Engineer: One histidine on the target, a DinB-like domain-containing protein from Planctomycetota, has several binder residues gathered around it.

The target sequence is: MHAKDAIRSAYQLSRMVTTSYFSDLTDQELLTRPGKGCNHVAWQLGHLISSECGLLNSVAPGFAVELPEGFAEKHSKENTASDDPADFATKDEYLAYFEKLQEAAFKALDALSDEDLAKEAPEHLQQICPNVGTVFVLIATHPMMHAGQFVPVRRSLDKPVVI

The starting minibinder, 76 residues long, is: SEFLARTQRLLDKLARGEDVDEAIRQLEELADQAARGEGLTEADRKEGAAQVSRFYKANPEKQYPVVDQLHMNLVL

The predicted pose of the binder on its target:
Amino acid sequence: MHAKDAIRSAYQLSRMVTTSYFSDLTDQELLTRPGKGCNHVAWQLGHLISSECGLLNSVAPGFAVELPEGFAEKHSKENTASDDPADFATKDEYLAYFEKLQEAAFKALDALSDEDLAKEAPEHLQQICPNVGTVFVLIATHPMMHAGQFVPVRRSLDKPVVI
Amino acid sequence: SEFLARTQRLLDKLARGEDVDEAIRQLEELADQAARGEGLTEADRKEGAAQVSRFYKANPEKQYPVVDQLHMNLVL
């Protein structure tokens, strides 16, 4: 199995889990927090979208999805206290961004050679991503860190836990 | 910035083995600040994460959970 195939499989698994946990929620339900001091689902989805764009742009400039002005700021760590629906996207908008993100990441991965993937990652990422290929591993796996937090939200809304 | 200067001083203390327990305690405060994102620009986050990467490159035998936490909070 080649490294790119493993990365694509991990990415698709993370996407399936993430979308399964939020795709049946309403826009209002996305503003539900899993617990005290935790971020609500909408913030976490936009954080994932913004983070992936930044990570992809650091290793494959020009492939990343362009986000609306202010999107990254409204999903930043400095805006975790906001419950204002106007700060966040709709469920369907988040789903559409995730589709665009996958296309962009896979096009970037296809454009890079195996030699390119072996090159050192940007310095600020090197502690957890020694090389470019491992930045794509981070991109593929970061959604799982957040998807687990959606289980308590689903329980509080009497939604089935699908995994 | 003050965040970056303080981070570098504390990492330097860890590298030299000076005041390690106090340096760890103060790095916990910086990791918490990074988790909240308070007063940190995108440039501060990138440079702070780079400070950690350079620390571990220069000190490959050292491992501090608080430094790993700081890095993850700055990157993600």

How do they meet?

Analyst: All structures and binding effects here are predicted, and none is measured. That histidine is His124, in the target stretch from Glu123 to Ile128, which binder helices 3 and 4 cover. The binder's last residue, Leu76, reaches target His47, Leu138, His142 and Met145, while its loop after helix 2 lies beside target Lys77 and Glu78. Each round mutates the incumbent, the best design so far.

Engineer: Estimate whether Glu38Thr+Ala50Ser improves, impairs, or maintains binding.

Analyst: It likely maintains binding, so the starting design stays. In the binder's loop, threonine gives up a marginal contact with target Glu78. On helix 3, serine rests against target Glu123 and His124 just as alanine does, with no evident use for its hydroxyl.

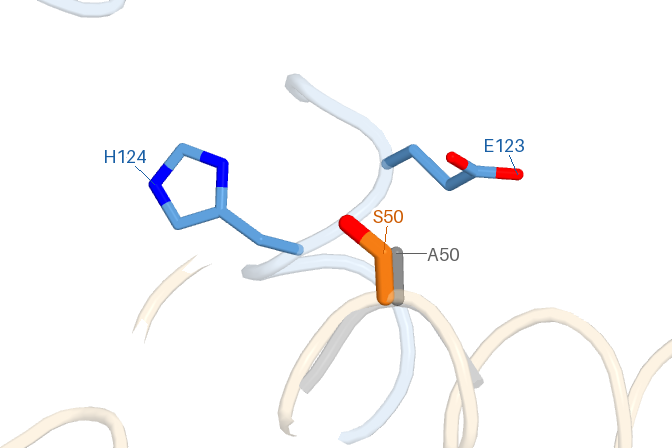
Ala50Ser beside target Glu123 and His124, with the old side chain gray, the new one orange and target residues blue. The close-ups each come from a single predicted structure, whose polar contacts are dashed; the description keeps to bonds found in a majority of the models.

Engineer: If we introduce Asp68Thr+His71Tyr, should we expect the binder to improve?

Analyst: No, expect no meaningful change, and neither is kept. Both sit on helix 4, where Thr68 loses a faint contact with target Gln127. His71 hydrogen-bonds to the backbone of target His124, and tyrosine extends that bonding to Leu125. However, packing loosens between binder Ser53 and target Glu123, and between binder Val75 and target Leu125, so gains and losses may cancel.

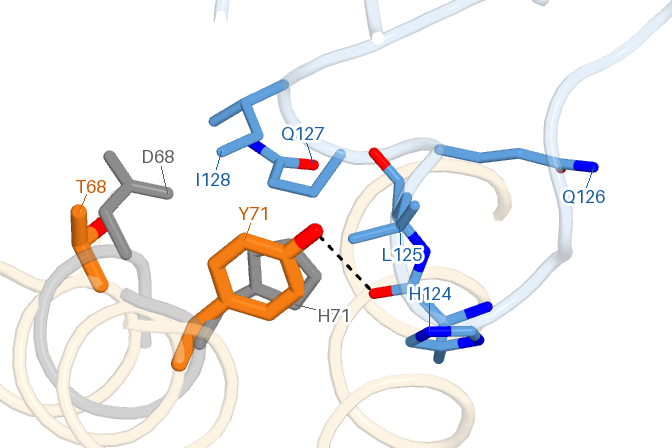
Asp68Thr+His71Tyr with target residues His124 through Ile128.

Engineer: Tell me plainly whether Ala35Glu+His71Tyr helps or harms binding.

Analyst: It helps in the prediction, and becomes the incumbent. Tyr71 makes the same backbone bonds as in the previous round, with the same packing lost elsewhere. Glu35, on helix 2, only grazes target Lys77, as alanine does. Their opposite charges may attract, or keeping binder Asp68 may matter, but the contacts don't settle why this pair fares better.

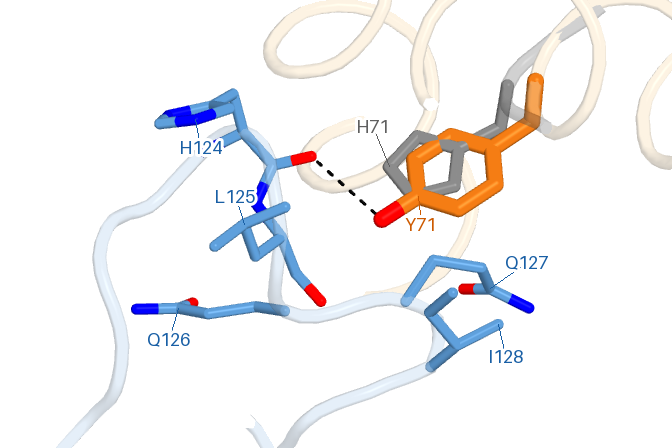
His71Tyr with target residues His124 through Ile128.

Engineer: Estimate what Ala49Val does to binding.

Analyst: It likely impairs binding severely, so alanine stays. Either side chain on helix 3 touches target His124. With valine, though, binder Lys46 and Ala50 lose their hold on that histidine, and Ala50 also leaves target Glu123. A new backbone hydrogen bond from binder Ala34 to target Lys77 doesn't compensate. The branched side chain probably props the helix away from the target.

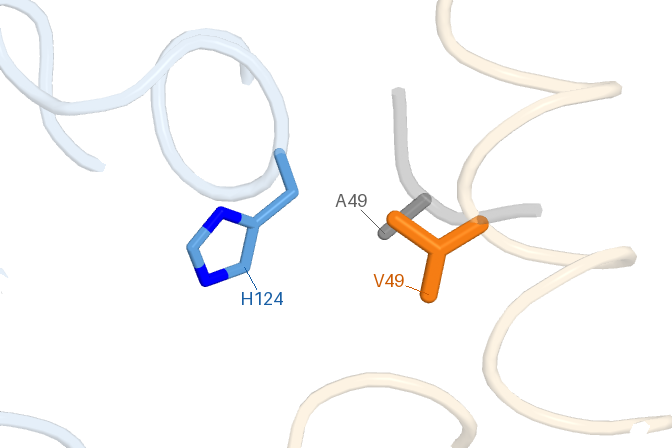
Ala49Val beside target His124.

Engineer: Should we expect Val75Tyr to improve the binder?

Analyst: No, expect a steep decline, and the incumbent stands. Val75, on helix 4, lightly touches target His124, Leu125, Ile128 and Leu138. Tyrosine presses against Leu55, His124 and Leu125 and hydrogen-bonds to His124. But binder Tyr71 loses its bond to target Leu125, binder Met72 leaves target Ile128, and binder Leu76 trades target His142 for Ile128. The large ring seems to gain its contacts by displacing its neighbors.

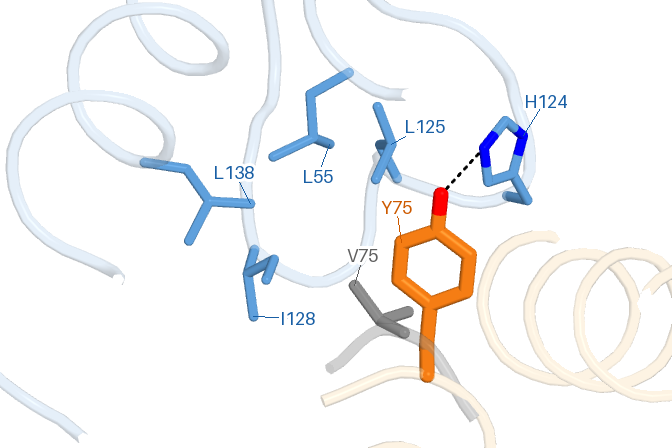
Val75Tyr among target Leu55, His124, Leu125, Ile128 and Leu138.

Engineer: Tell me plainly whether Arg36Lys helps or harms.

Analyst: Neither, really, as modelled, so arginine remains. Both side chains carry a positive charge on helix 2 and only skim target Lys77 and Glu78, which probably leaves the target little to distinguish.

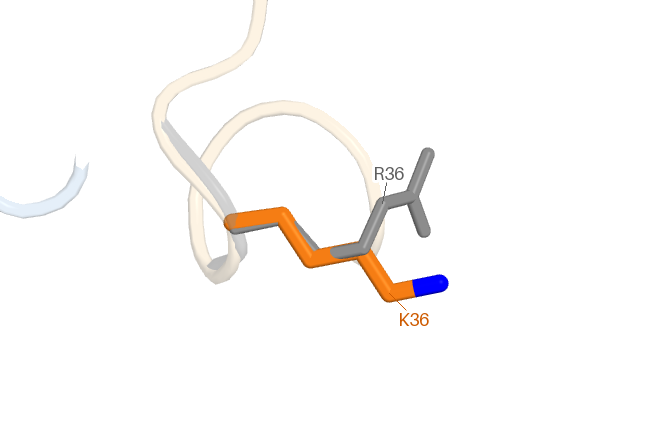
Arg36Lys, with no target residue near enough to be drawn.

Engineer: Estimate whether Glu35Ile+Tyr71Asn improves, impairs, or maintains binding.

Analyst: It likely impairs binding and is dropped. Asparagine appears too short to replace the ring: the bonds to the backbone of target His124 and Leu125 vanish, and contact with Gln127 and Ile128 fades, although binder Ser53 and Val75 gain packing. Ile35 stays at the fringe of target Lys77 but lacks the negative charge, so either mutation could contribute.

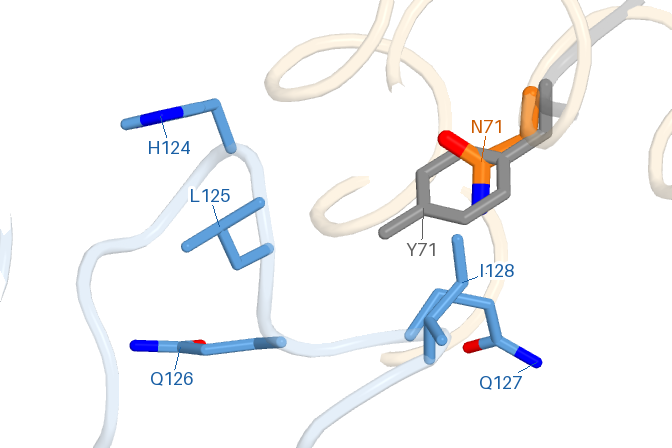
Tyr71Asn with target residues His124 through Ile128.

Engineer: If we introduce Gly37His+Met72Phe, should we expect improvement?

Analyst: No, expect a decline, so both are discarded. Histidine in the binder's loop leans on target Lys77 and Glu78, which glycine hardly reaches. On helix 4, phenylalanine meets target Ile128 as methionine does. These contacts don't explain the loss. The loop may need glycine's backbone freedom, or position 72 may prefer a flexible side chain.

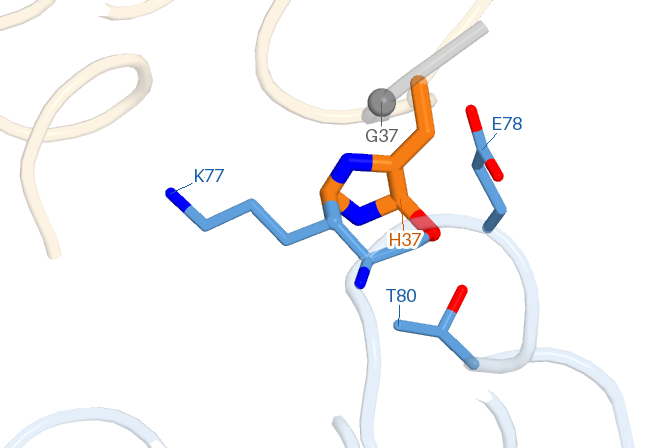
Gly37His near target Lys77, Glu78 and Thr80.

Engineer: Plainly, does Glu38Asp help or harm?

Analyst: Neither, by prediction, and Glu38 stays. Aspartate keeps the charge, and a glancing contact with target Glu78 becomes a backbone hydrogen bond. An added bond in this loop apparently need not yield a better design.

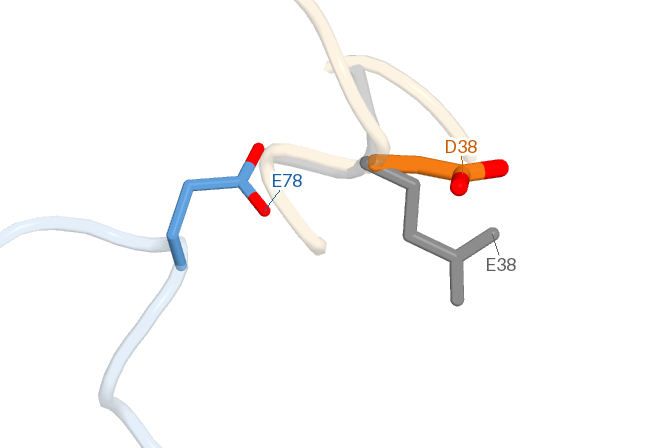
Glu38Asp beside target Glu78.

Engineer: Estimate the effect of Lys46Ile+Tyr71His.

Analyst: It likely maintains binding, leaving the incumbent in place. On helix 3, isoleucine lies against target His124 as lysine does. His71 loses the bond to the backbone of target Leu125 but keeps the one to His124, along with packing against Gln127 and Ile128. Binder Val75 also regains target Leu125. In this pairing, histidine's ring seems an adequate substitute for tyrosine's.

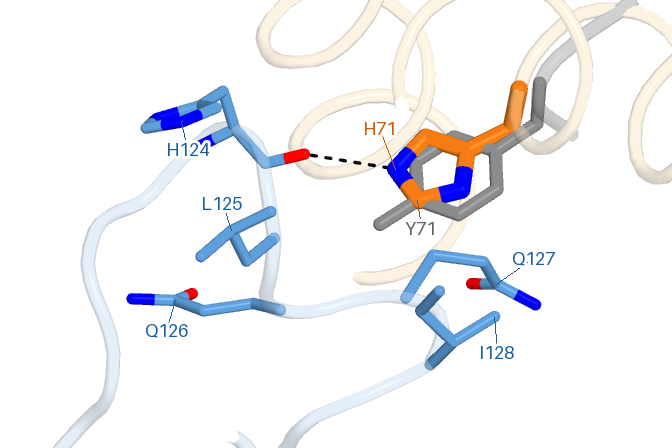
Tyr71His with target residues His124 through Ile128.

Engineer: If we introduce Lys46Ile+Val75Ile, should we expect the binder to improve?

Analyst: Yes, improvement is expected, and both join the incumbent. Ile46 preserves the contact with target His124. Ile75, one carbon larger than valine, settles against target Leu125 and Ile128, which valine only brushes. A snugger hydrophobic fit is a plausible cause, though neither mutation is tried alone.

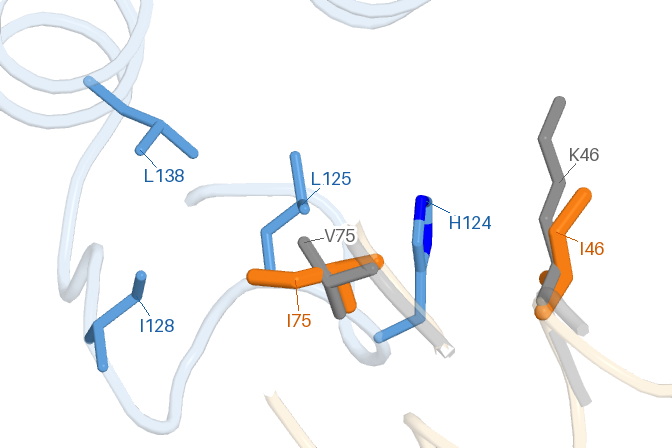
Lys46Ile+Val75Ile with target His124, Leu125, Ile128 and Leu138.

Engineer: Tell me plainly whether Ala50Thr+Ser53Asn helps or harms.

Analyst: Neither, really, in the prediction, so this helix 3 pair is not kept. Thr50 holds target Glu123 but lets go of His124. Ser53 hydrogen-bonds to the backbone of target Glu123 and Gln127, whereas asparagine keeps the Gln127 bond and rests against Gln126. It looks like an even exchange.

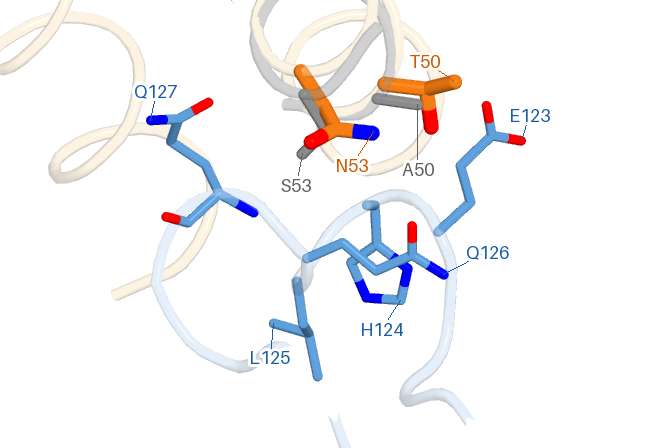
Ala50Thr+Ser53Asn with target residues Glu123 through Gln127.

Engineer: Estimate whether Ile75Thr improves, impairs, or maintains binding.

Analyst: It likely impairs binding, so isoleucine stays. Threonine loses the packing against target Leu125 and Ile128 and merely grazes His124, while binder Met72 also slips off target Ile128. This single mutation suggests that a smaller, polar side chain serves that greasy patch poorly.

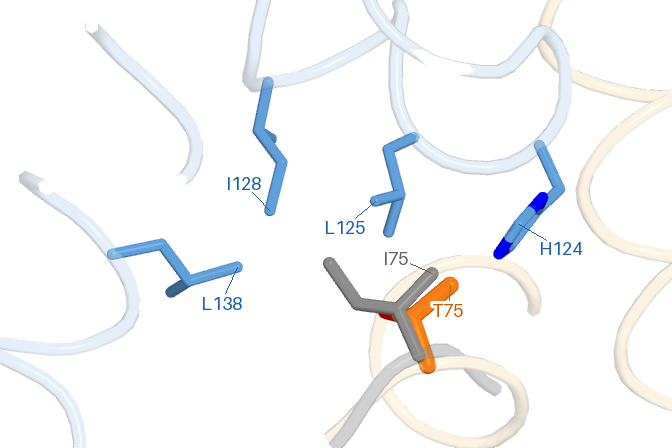
Ile75Thr among target His124, Leu125, Ile128 and Leu138.

Engineer: Should we expect improvement from Ala49Gly?

Analyst: Yes, improvement is expected, and Gly49 enters the incumbent. Removing the methyl group weakens this position's own contact with target His124, but binder Ser53 gains a hydrogen bond to that histidine's backbone. Glycine usually costs helix stability, yet here it may let helix 3 sit closer, which also fits valine's poor showing.

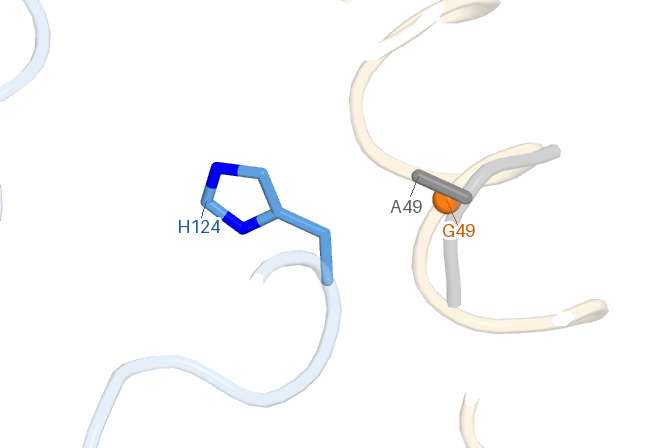
Ala49Gly beside target His124.

Engineer: Tell me plainly whether Arg54Tyr+Met72Lys helps or harms.

Analyst: It harms predicted binding greatly and is rejected. Arg54, on helix 3, lies against target Glu123 and forms a salt bridge with it, while tyrosine finds no lasting contact. Met72 covers target Ile128 and Met145, but charged lysine abandons that hydrophobic surface and just reaches target Lys77. Binder Ile75 also shifts from target Leu125 and Ile128 to His124. Both mutations look costly, and their shares can't be separated.

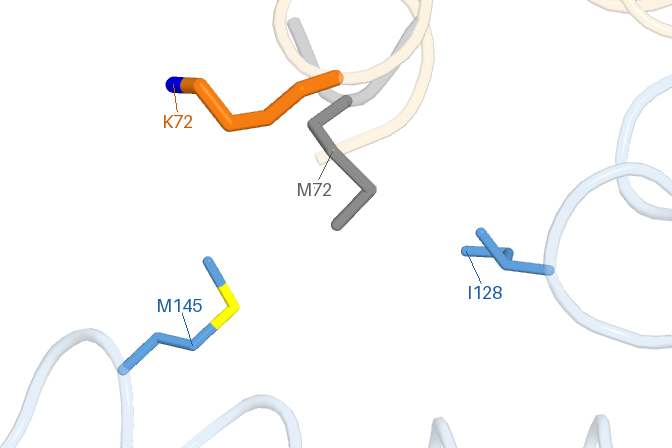
Met72Lys with target Ile128 and Met145.

Engineer: Estimate how Glu38Arg+Arg45Lys affects binding.

Analyst: It likely maintains binding, and the incumbent holds. Arg45, on helix 3, sits near the similarly charged target Lys77, and loop residue Glu38 skims target Glu78. Neither replacement engages the target consistently. Any relief from repulsion may be offset by losing the backbone hydrogen bond between binder Gly39 and target Glu78.

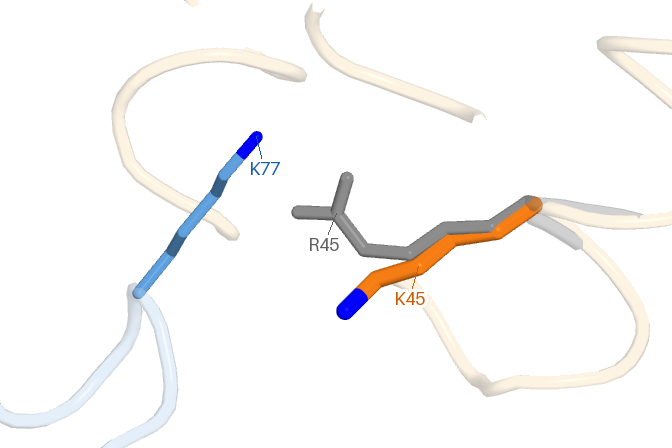
Arg45Lys near target Lys77.

Engineer: If we introduce Gly37Gln+Leu40Ile, should we expect the binder to improve?

Analyst: No, expect a decline, so neither loop mutation is kept. Unlike glycine, Gln37 nestles against target Lys77 and Glu78 and bonds to the Lys77 backbone. Ile40, like leucine, scarcely reaches Glu78. Meanwhile, hydrogen bonds disappear between binder Gly39 and target Glu78, and between binder Ser53 and target His124. Both rounds replacing Gly37 fare worse, suggesting that the loop's shape matters, though each includes another mutation.

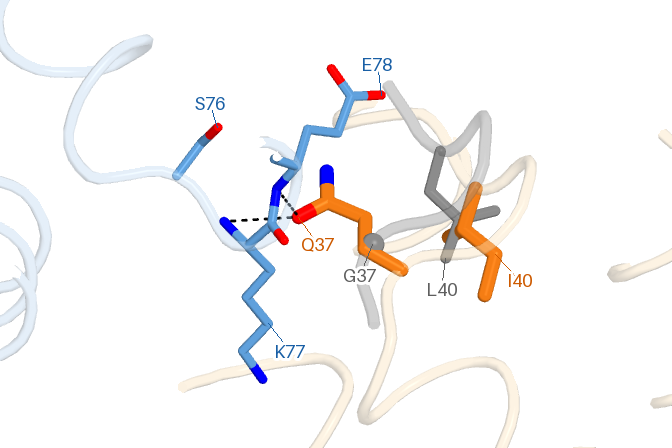
Gly37Gln+Leu40Ile near target Ser76, Lys77 and Glu78.

Engineer: Which design comes out best overall?

Analyst: The one carrying Ala35Glu+Lys46Ile+Ala49Gly+His71Tyr+Val75Ile. It is predicted to be far better than the start, and its interface is modelled with confidence.

Its sequence is: SEFLARTQRLLDKLARGEDVDEAIRQLEELADQAERGEGLTEADRIEGGAQVSRFYKANPEKQYPVVDQLYMNLIL

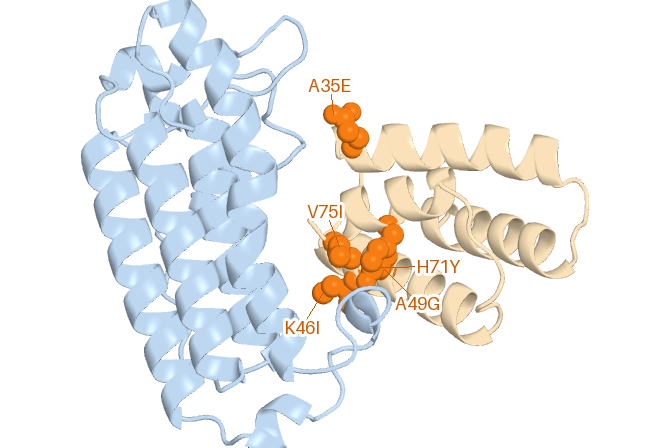
The whole final complex, with the target pale blue, the binder pale orange and side chains that differ from the start as orange spheres.

Engineer: What does this target want from a binder?

Analyst: The predictions favor a close fit along target Glu123 through Ile128. On binder helix 3, that means very little bulk at 49, with glycine best of those tried, while Ile46 and Ala50 rest against target His124. Binder Ser53 bonds to the target backbone, and Arg54 supplies a positive partner for target Glu123.

On helix 4, they favor a hydrogen-bonding ring at 71, tyrosine or histidine, flexible hydrophobic methionine at 72, and a medium-sized aliphatic side chain such as isoleucine at 75. Binder Gly39, Tyr56, Asn73 and Leu76 also carry contacts, though no round tests alternatives.

They argue against valine at 49 and against a bulky ring or small polar residue at 75. Less certainly, because the mutations come in pairs, they disfavor replacing Gly37, Arg54 or Met72, or shortening 71 to asparagine. Extra contacts with target Lys77 and Glu78 bring no predicted gain in these rounds, and a new contact seems worth little if it costs the neighbors theirs.